Fitting a minibinder to a DUF2383 domain-containing protein

The surface our binder covers is a largely helical face of a DUF2383 domain-containing protein from Pseudomonadota. It is rich in acidic side chains and glutamines, with arginines, a tyrosine and a tryptophan among them.

Target sequence: MTKENRPSADTNPDASTAAPSAPRVVDVLNELLETTREAEFGFQACADEAAAARLQEVFYHRAEQCQQAADELVRLIWRFGGSPAEGDAASGALHRGWVHIKGAVGADTDLSMLEECERREDAAVARYREALAQNLPPEVRSFVERQAQCAQRNHDQIGDLRSEASSRG

The binder has 86 residues and meets this face with two helices.

Starting binder sequence: DDDDDDDDSSSSSSLWRRSYRRQLREILADLADKRSELAEVEAALRDDDDEGREEYEREAKELRGLIKYFKKRLKRLLKYMRRRAQ

Backbone model:
């Protein structure tokens, strides 16, 4: 009738649920660093290839935002006792998705870049939101929240520019 | 703090140069700052009377890591600027 009754949680010395662990925070930051470096390189490449001056400005500005975010991620990783992921991951990201933007010409290039940039920012927003679900120190959380907001605003701006370019067609 | 007042912003050549030049200035400033901080920490480590030696050693390691990172970023930026100028 009575099952084995083992009080498994009689005492609660479980400190592991109270504070974020530095190794886990470092893992989250390195995942975000990869995402951020991919975006930096991608927007830099789009800026270099865009035909419209307005799009060049938008893409350069975003690339600069991503660079500044990557610098801060590196600082945070060192602060929490980690090491920033090597640049090979960022170079691989350019190979996997962004590198094929080169060589296109004219307005068709701009629309194609806007479509790709919109997809990439949507993915970046998802990555930032996944990180916010983790137990993060307040300084890290505040930074990630700001980056998620920046990525969301850029995604929406790119979507508007894409719609404008598509309707001219 | 250095604003280039070159209002040739509608030119494709002007836009990329302004962006890359700003990035270059920021990297060089960051390197100078971190090198200065490292020099202070290394001076403190030479002082045998200094408490918190372990904390200074940790800080020096972090600063050396950041310096290496910014030097790598500088090399990459200079490579892009060279390619763009071709």
């Amino acid at each position: 009738m009575t099952k084995e009754n083992r009080p498994s949680a009689d005492t609660n010395p479980d400190a592991s649920t109270a504070a974020p662990s530095a190794p886990r925070v470092v893992d989250v930051l390195n995942e975000l660093l990869e995402t951020t470096r991919e975006a930096e390189f991608g927007f830099q490449a789009c800026a270099d290839e865009a035909a419209a001056a307005r799009l060049q400005e938008v893409f350069y500005h975003r690339a600069e935002q991503c660079q500044q975010a990557a610098d801060e991620l590196v600082r945070l990783i060192w602060r929490f006792g980690g090491s920033p992921a090597e640049g090979d991951a960022a170079s691989g990201a350019l190979h996997r998705g962004w590198v094929h933007i080169k060589g296109a010409v004219g307005a068709d290039t701009d629309l194609s870049m806007l479509e790709e940039c919109e997809r990439r920012e949507d993915a970046a927003v998802a990555r930032y939101r996944e990180a916010l679900a983790q137990n993060l120190p307040p300084e890290v959380r505040s930074f990630v929240e700001r980056q998620a907001q920046c990525a969301q605003r850029n995604h929406d701006q790119i979507g508007d520019l894409r719609s404008e370019a598509s309707s001219r067609g | 703090d250095d604003d280039d007042d070159d209002d040739d912003s509608s030119s494709s050549s002007s836009l990329w140069r302004r962006s890359y030049r700003r990035q270059l200035r920021e990297i060089l400033a960051d390197l100078a700052d971190k090198r200065s901080e490292l020099a202070e920490v290394e001076a403190a480590l030479r002082d045998d009377d200094d408490e918190g030696r372990e904390e200074y050693e940790r800080e020096a390691k972090e600063l050396r890591g950041l310096i290496k990172y910014f030097k790598k970023r500088l090399k990459r930026l200079l490579k892009y600027m060279r390619r763009r100028a071709q």

Every structure and every change in binding here is computed, with nothing measured at the bench. All edits are to the binder, and each mutant is made from and compared with the working design, the best one so far.

Should Phe70Tyr be avoided? Prediction: yes, binding drops. On the binder's second helix, either ring only grazes target Asp71 and Arg75. The edit adds a hydroxyl without gaining a hydrogen bond, and binder Arg76 loses its packing against target Phe41. These contacts do not clearly explain the drop.

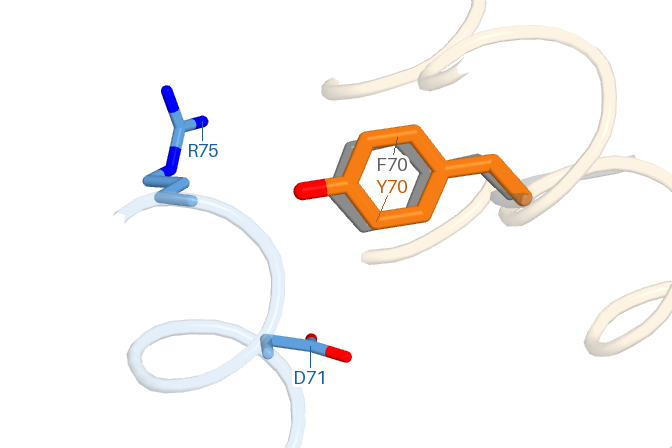
Phe70Tyr beside target Asp71 and Arg75, with the old side chain gray, the new one orange and target residues blue. In every panel, a dashed line is a polar contact in that particular model; the text follows the consensus of the predictions, so the two can differ.

How do Glu26Asp, Asp30Glu and Arg73Met together look for binding? Prediction: poor; binding deteriorates. On the binder's first helix, position 26 gives up faint contact with target Gln67 and Gln68, and position 30 loses its salt bridge to target Arg75. On the second, Arg73 hydrogen-bonds to target Gln67 and pairs with target Asp71, whereas uncharged methionine finds no lasting partner. Lost polar contacts are a likely cause, though no single edit can be blamed.

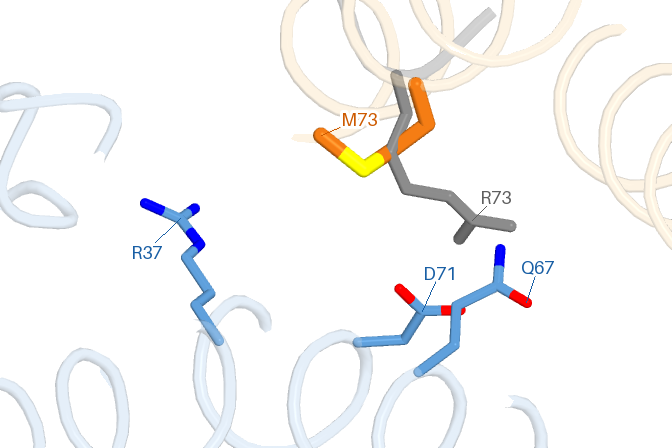
Arg73Met with target Arg37, Gln67 and Asp71.

How does Asp50Gly alter the way the binder recognises the target? Prediction: recognition is essentially unchanged. The position lies in a binder loop, where neither residue keeps contact with the target. The working design retains aspartate.

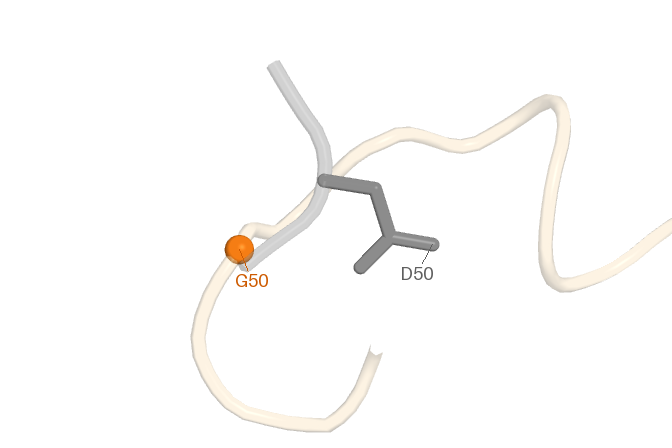
Asp50Gly, with no target residue near enough to draw.

Should Phe70Ala be avoided? Prediction: yes, binding drops sharply. The mutant cannot be placed reliably on the target. Since binder Phe70 only brushes target Asp71 and Arg75, its bulk may matter more for supporting the binder's own helices, something alanine's methyl group would do poorly.

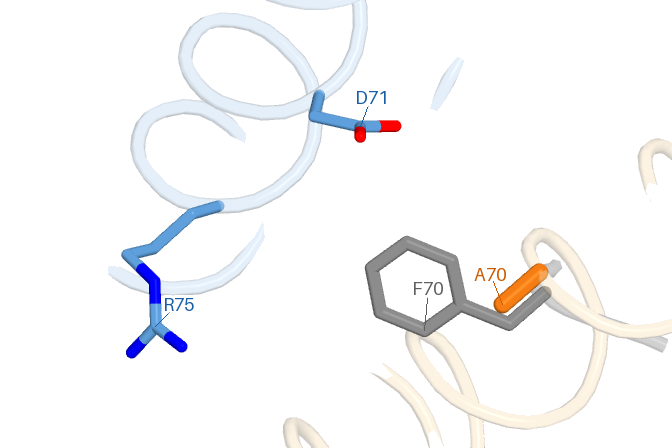
Phe70Ala with target Asp71 and Arg75.

How does Arg84Asn look for binding? Prediction: unfavorable, with weaker binding. Near the end of the binder's second helix, Arg84 rests against target Asp48 and hydrogen-bonds to its backbone. Asparagine scarcely reaches that residue, which suggests that length or positive charge counts here. Binder Gln23 also loses its packing with target Glu64.

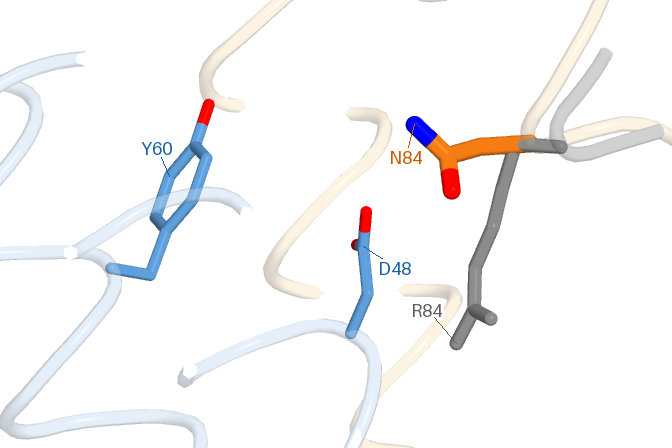
Arg84Asn with target Asp48 and Tyr60.

How does Arg76Tyr alter recognition of the target? Prediction: recognition stays about the same. This second-helix position trades packing against target Phe41 for a light touch on target Ala90. Elsewhere, binder Tyr20 settles against target Tyr60, while binder Arg73 comes near the similarly charged target Arg37. Gains and losses may cancel, and the edit is not kept.

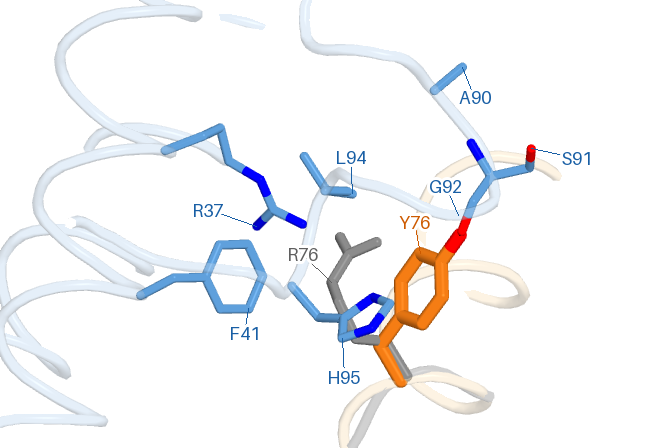
Arg76Tyr with nearby target residues, including Arg37, Phe41 and Ala90.

Should Ser9Asn be avoided? Prediction: not necessarily; it is neutral. Neither residue at this binder loop position engages the target steadily. Binder Leu66 gains packing against target Val74 as binder Arg76 leaves target Phe41. Serine stays.

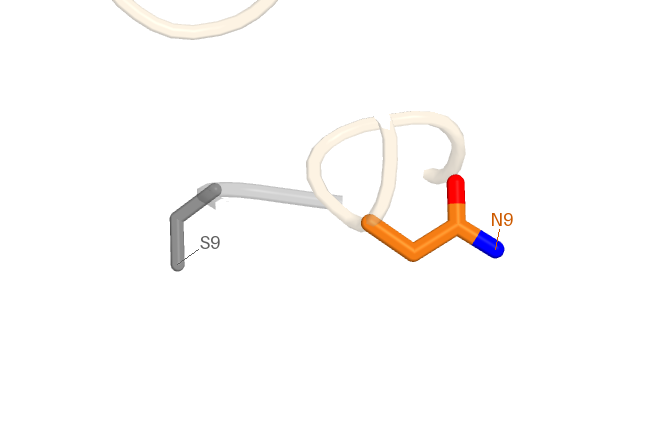
Ser9Asn, with the old binder laid onto the new pose and no target residue close enough to show.

How does Glu62Asp look for binding? Prediction: poor; binding weakens. Glu62, on the binder's second helix, lies against target Trp78. Aspartate has the same charge but is one methylene shorter and hardly meets the ring, so reach probably matters. A new hydrogen bond from binder Tyr80 to target Asp48 comes with the loss of binder Arg76's contact with target Phe41.

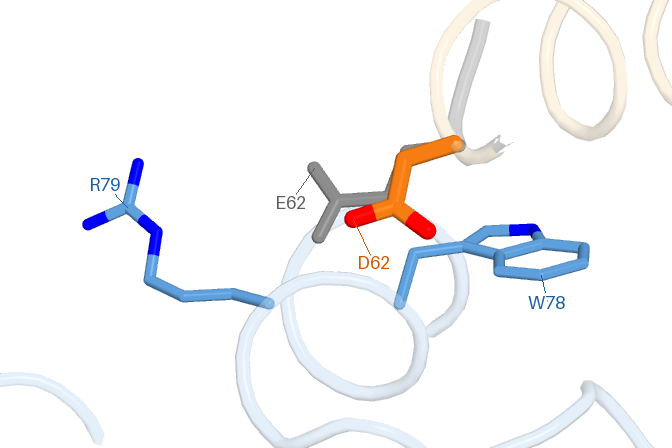
Glu62Asp with target Trp78 and Arg79.

How does Lys34Ser alter the way the binder recognises the target? Prediction: recognition improves. On the binder's first helix, Lys34 holds a positive charge close to target Arg75. Serine makes no lasting target contact, so the benefit plausibly comes from removing repulsion. Binder Phe70 now packs against target Arg75, although binder Arg76 lets go of target Phe41. Lys34Ser enters the working design.

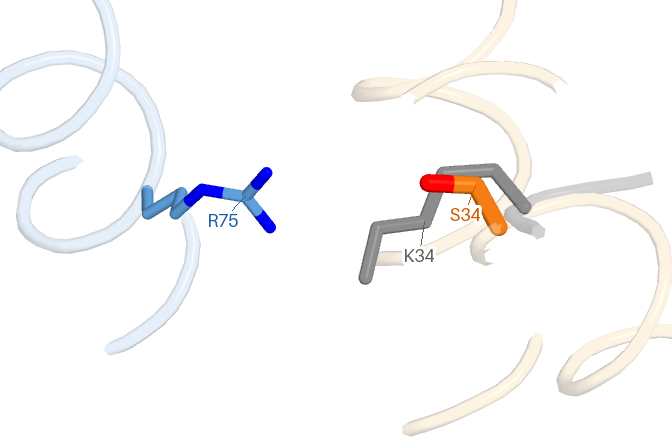
Lys34Ser with target Arg75.

Should Arg84Glu be avoided? Prediction: yes, binding falls steeply. In the current working design, Arg84 forms a salt bridge with target Asp48. Glutamate would set acid against acid, which may be why no dependable bound arrangement emerges. Taken with the asparagine mutant, this points to a preference for a long, positive side chain.

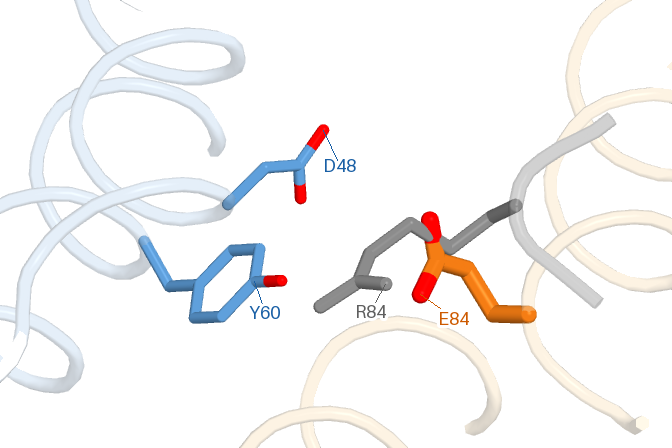
Arg84Glu with target Asp48 and Tyr60.

How does Gln23Arg look for binding? Prediction: promising, as binding improves. On the binder's first helix, Gln23 hydrogen-bonds to target Gln44 and leans on target Gln67. Arginine keeps both contacts and adds a salt bridge to target Glu40, packing against target Glu64 and hydrogen bonds to target Gln67, one involving backbone. A long cation with several hydrogen-bond donors seems well suited to this acidic, polar patch.

Nearby, binder Glu26 and Ile27 gain packing against target Gln68 and Gln67 respectively. Binder Arg73 exchanges its hydrogen bond to target Gln67 for a salt bridge to target Glu40. Gln23Arg is carried forward.

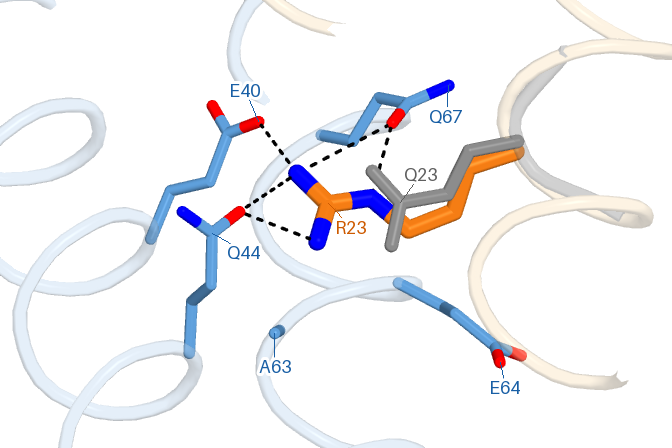
Gln23Arg with target Glu40, Gln44, Ala63, Glu64 and Gln67.

How do Ser19Gly, Asp30Pro and Glu62Ala together alter recognition? Prediction: recognition worsens. In the binder's first helix, glycine loses serine's packing against target Tyr60 and its hydrogen bond to target Glu64, while proline loses the salt bridge to target Arg75. Binder Ala62 still contacts target Trp78, but binder Arg23 no longer pairs with target Glu40. Glycine and proline also tend to destabilise helices, which may contribute, though the three effects cannot be separated.

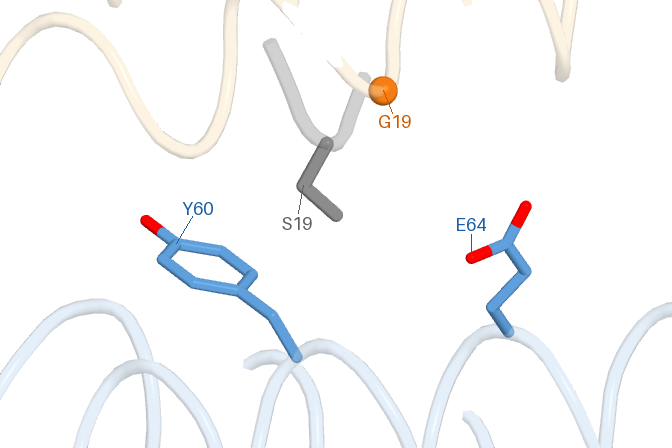
Ser19Gly with target Tyr60 and Glu64.

Should the combination of Leu15Ile, Ile27Ala and Tyr80Leu be avoided? Prediction: no, it boosts binding. On the binder's first helix, Ile15 keeps leucine's packing against target Ala53, Gln56 and Glu57 and adds target Tyr60, while Ala27 only skims target Gln67. On the second, Leu80 stays against target Gln44 but lacks tyrosine's hydrogen bond to target Asp48. Binder Arg84 gains a hydrogen bond to target Tyr60. A closer fit around that ring may outweigh the losses, but credit belongs to the set, and all three edits join the working design.

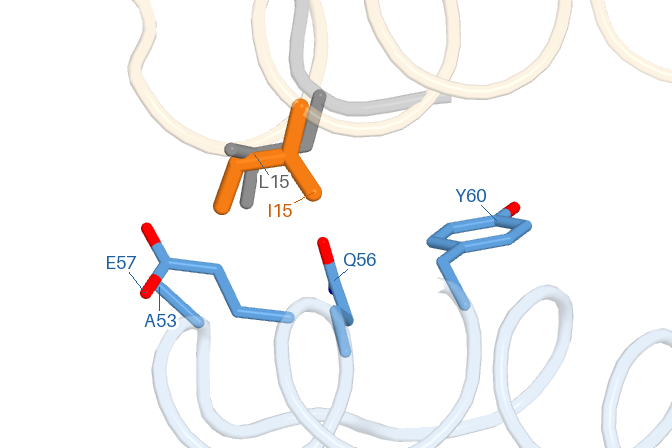
Leu15Ile with target Ala53, Gln56, Glu57 and Tyr60.

How do Arg23Glu, Arg58Tyr and Lys61Ile look for binding? Prediction: very poor; binding deteriorates greatly. No convincing complex emerges, so we can reason only from the old contacts. On the binder's second helix, Arg58 has no regular target partner and Lys61 merely grazes target Trp78. Reversing the charge of binder Arg23 beside target Glu40 and Glu64 is therefore the likeliest cause, although it is not tested alone.

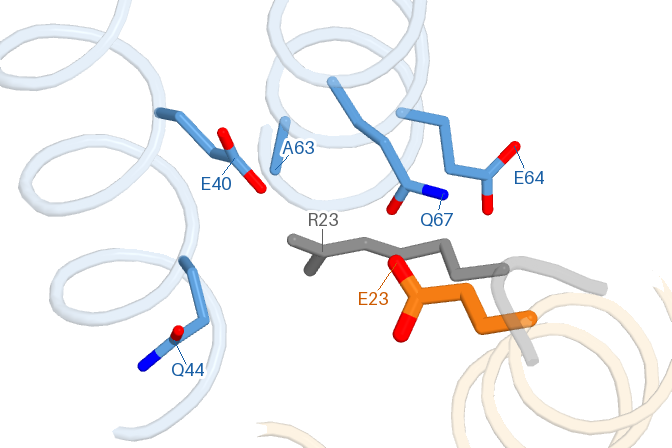
Arg23Glu, laid onto the earlier design's pose, with target Glu40, Gln44, Ala63, Glu64 and Gln67.

How does Leu77Tyr alter the way the binder recognises the target? Prediction: recognition becomes much worse. Leucine at this second-helix position has only marginal contact with target Gln67, and tyrosine has no steady target contact. Elsewhere, binder Arg23 loses the backbone hydrogen bond with target Gln67, and binder Arg73 and Leu80 stop packing against target Asp71 and Gln44 respectively. The larger ring may disturb how the helices sit together.

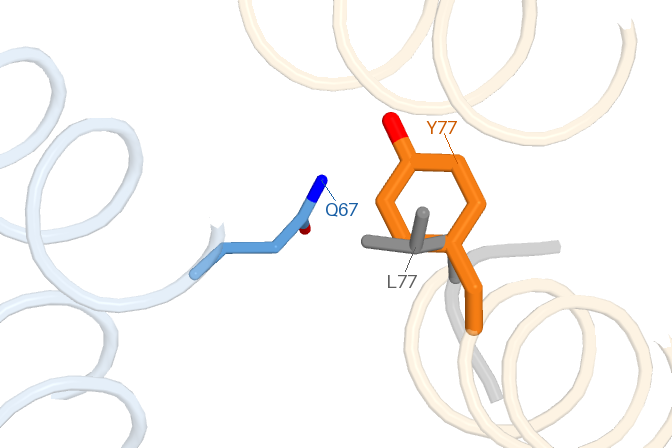
Leu77Tyr with target Gln67.

Should Ala27Ser, Glu62Leu and Arg73Phe together be avoided? Prediction: yes, binding drops a long way. Binder position 27 still brushes target Gln67, and position 62 still rests on target Trp78. Binder Phe73 packs against target Arg37, Glu40, Phe41 and Gln67, but cannot make arginine's salt bridges to target Glu40 and Asp71. The binder shifts, its Tyr69 losing hold of target Asp71 and its Leu80 leaving target Gln44. Added packing seems a poor substitute for charge pairing, though the other edits may share the blame.

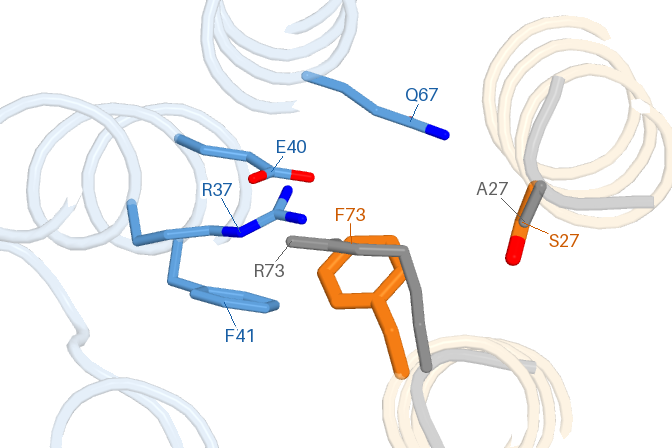
Arg73Phe and Ala27Ser with target Arg37, Glu40, Phe41 and Gln67, the old binder laid onto the new pose.

The best design overall carries Leu15Ile, Gln23Arg, Ile27Ala, Lys34Ser and Tyr80Leu. It is predicted to bind far better than the start, and its interface is modelled with confidence.

Final binder sequence: DDDDDDDDSSSSSSIWRRSYRRRLREALADLADSRSELAEVEAALRDDDDEGREEYEREAKELRGLIKYFKKRLKRLLKLMRRRAQ

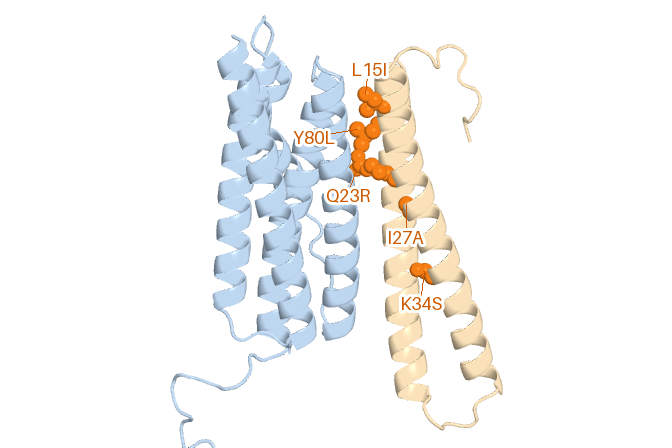
The whole final complex, with the target pale blue, the binder pale orange and side chains that differ from the start as orange spheres.

What, then, does this target want from a binder? The predictions favor long, positive side chains facing its acids: binder Arg23 at target Glu40, binder Arg73 between target Glu40 and Asp71, and binder Arg84 at target Asp48. Binder Arg22 and Lys72, never edited, add salt bridges to target Glu64 and Glu86 respectively. Near target Arg75 the preference changes: binder Asp30 supplies an opposite charge, and neutral serine is favored over lysine at binder position 34.

The predictions also favor packing around the target's aromatic rings. Binder Ile15, Trp16, Ser19 and Tyr20 gather around target Tyr60, while binder Glu62 and Leu66 cover target Trp78. Binder Ala27 and Leu80 are supported only in company with Ile15. Binder Phe70 and Leu77 are best retained, perhaps because they hold the helices in place.

On these predictions, the things to avoid in the binder are acids at positions 23 and 84, aspartate at 62, alanine or tyrosine at 70, and tyrosine at 77. Nonpolar residues at 73 and helix breakers in the first helix also look unfavorable, though these warnings, like the one at 23, rest on mutants with several edits.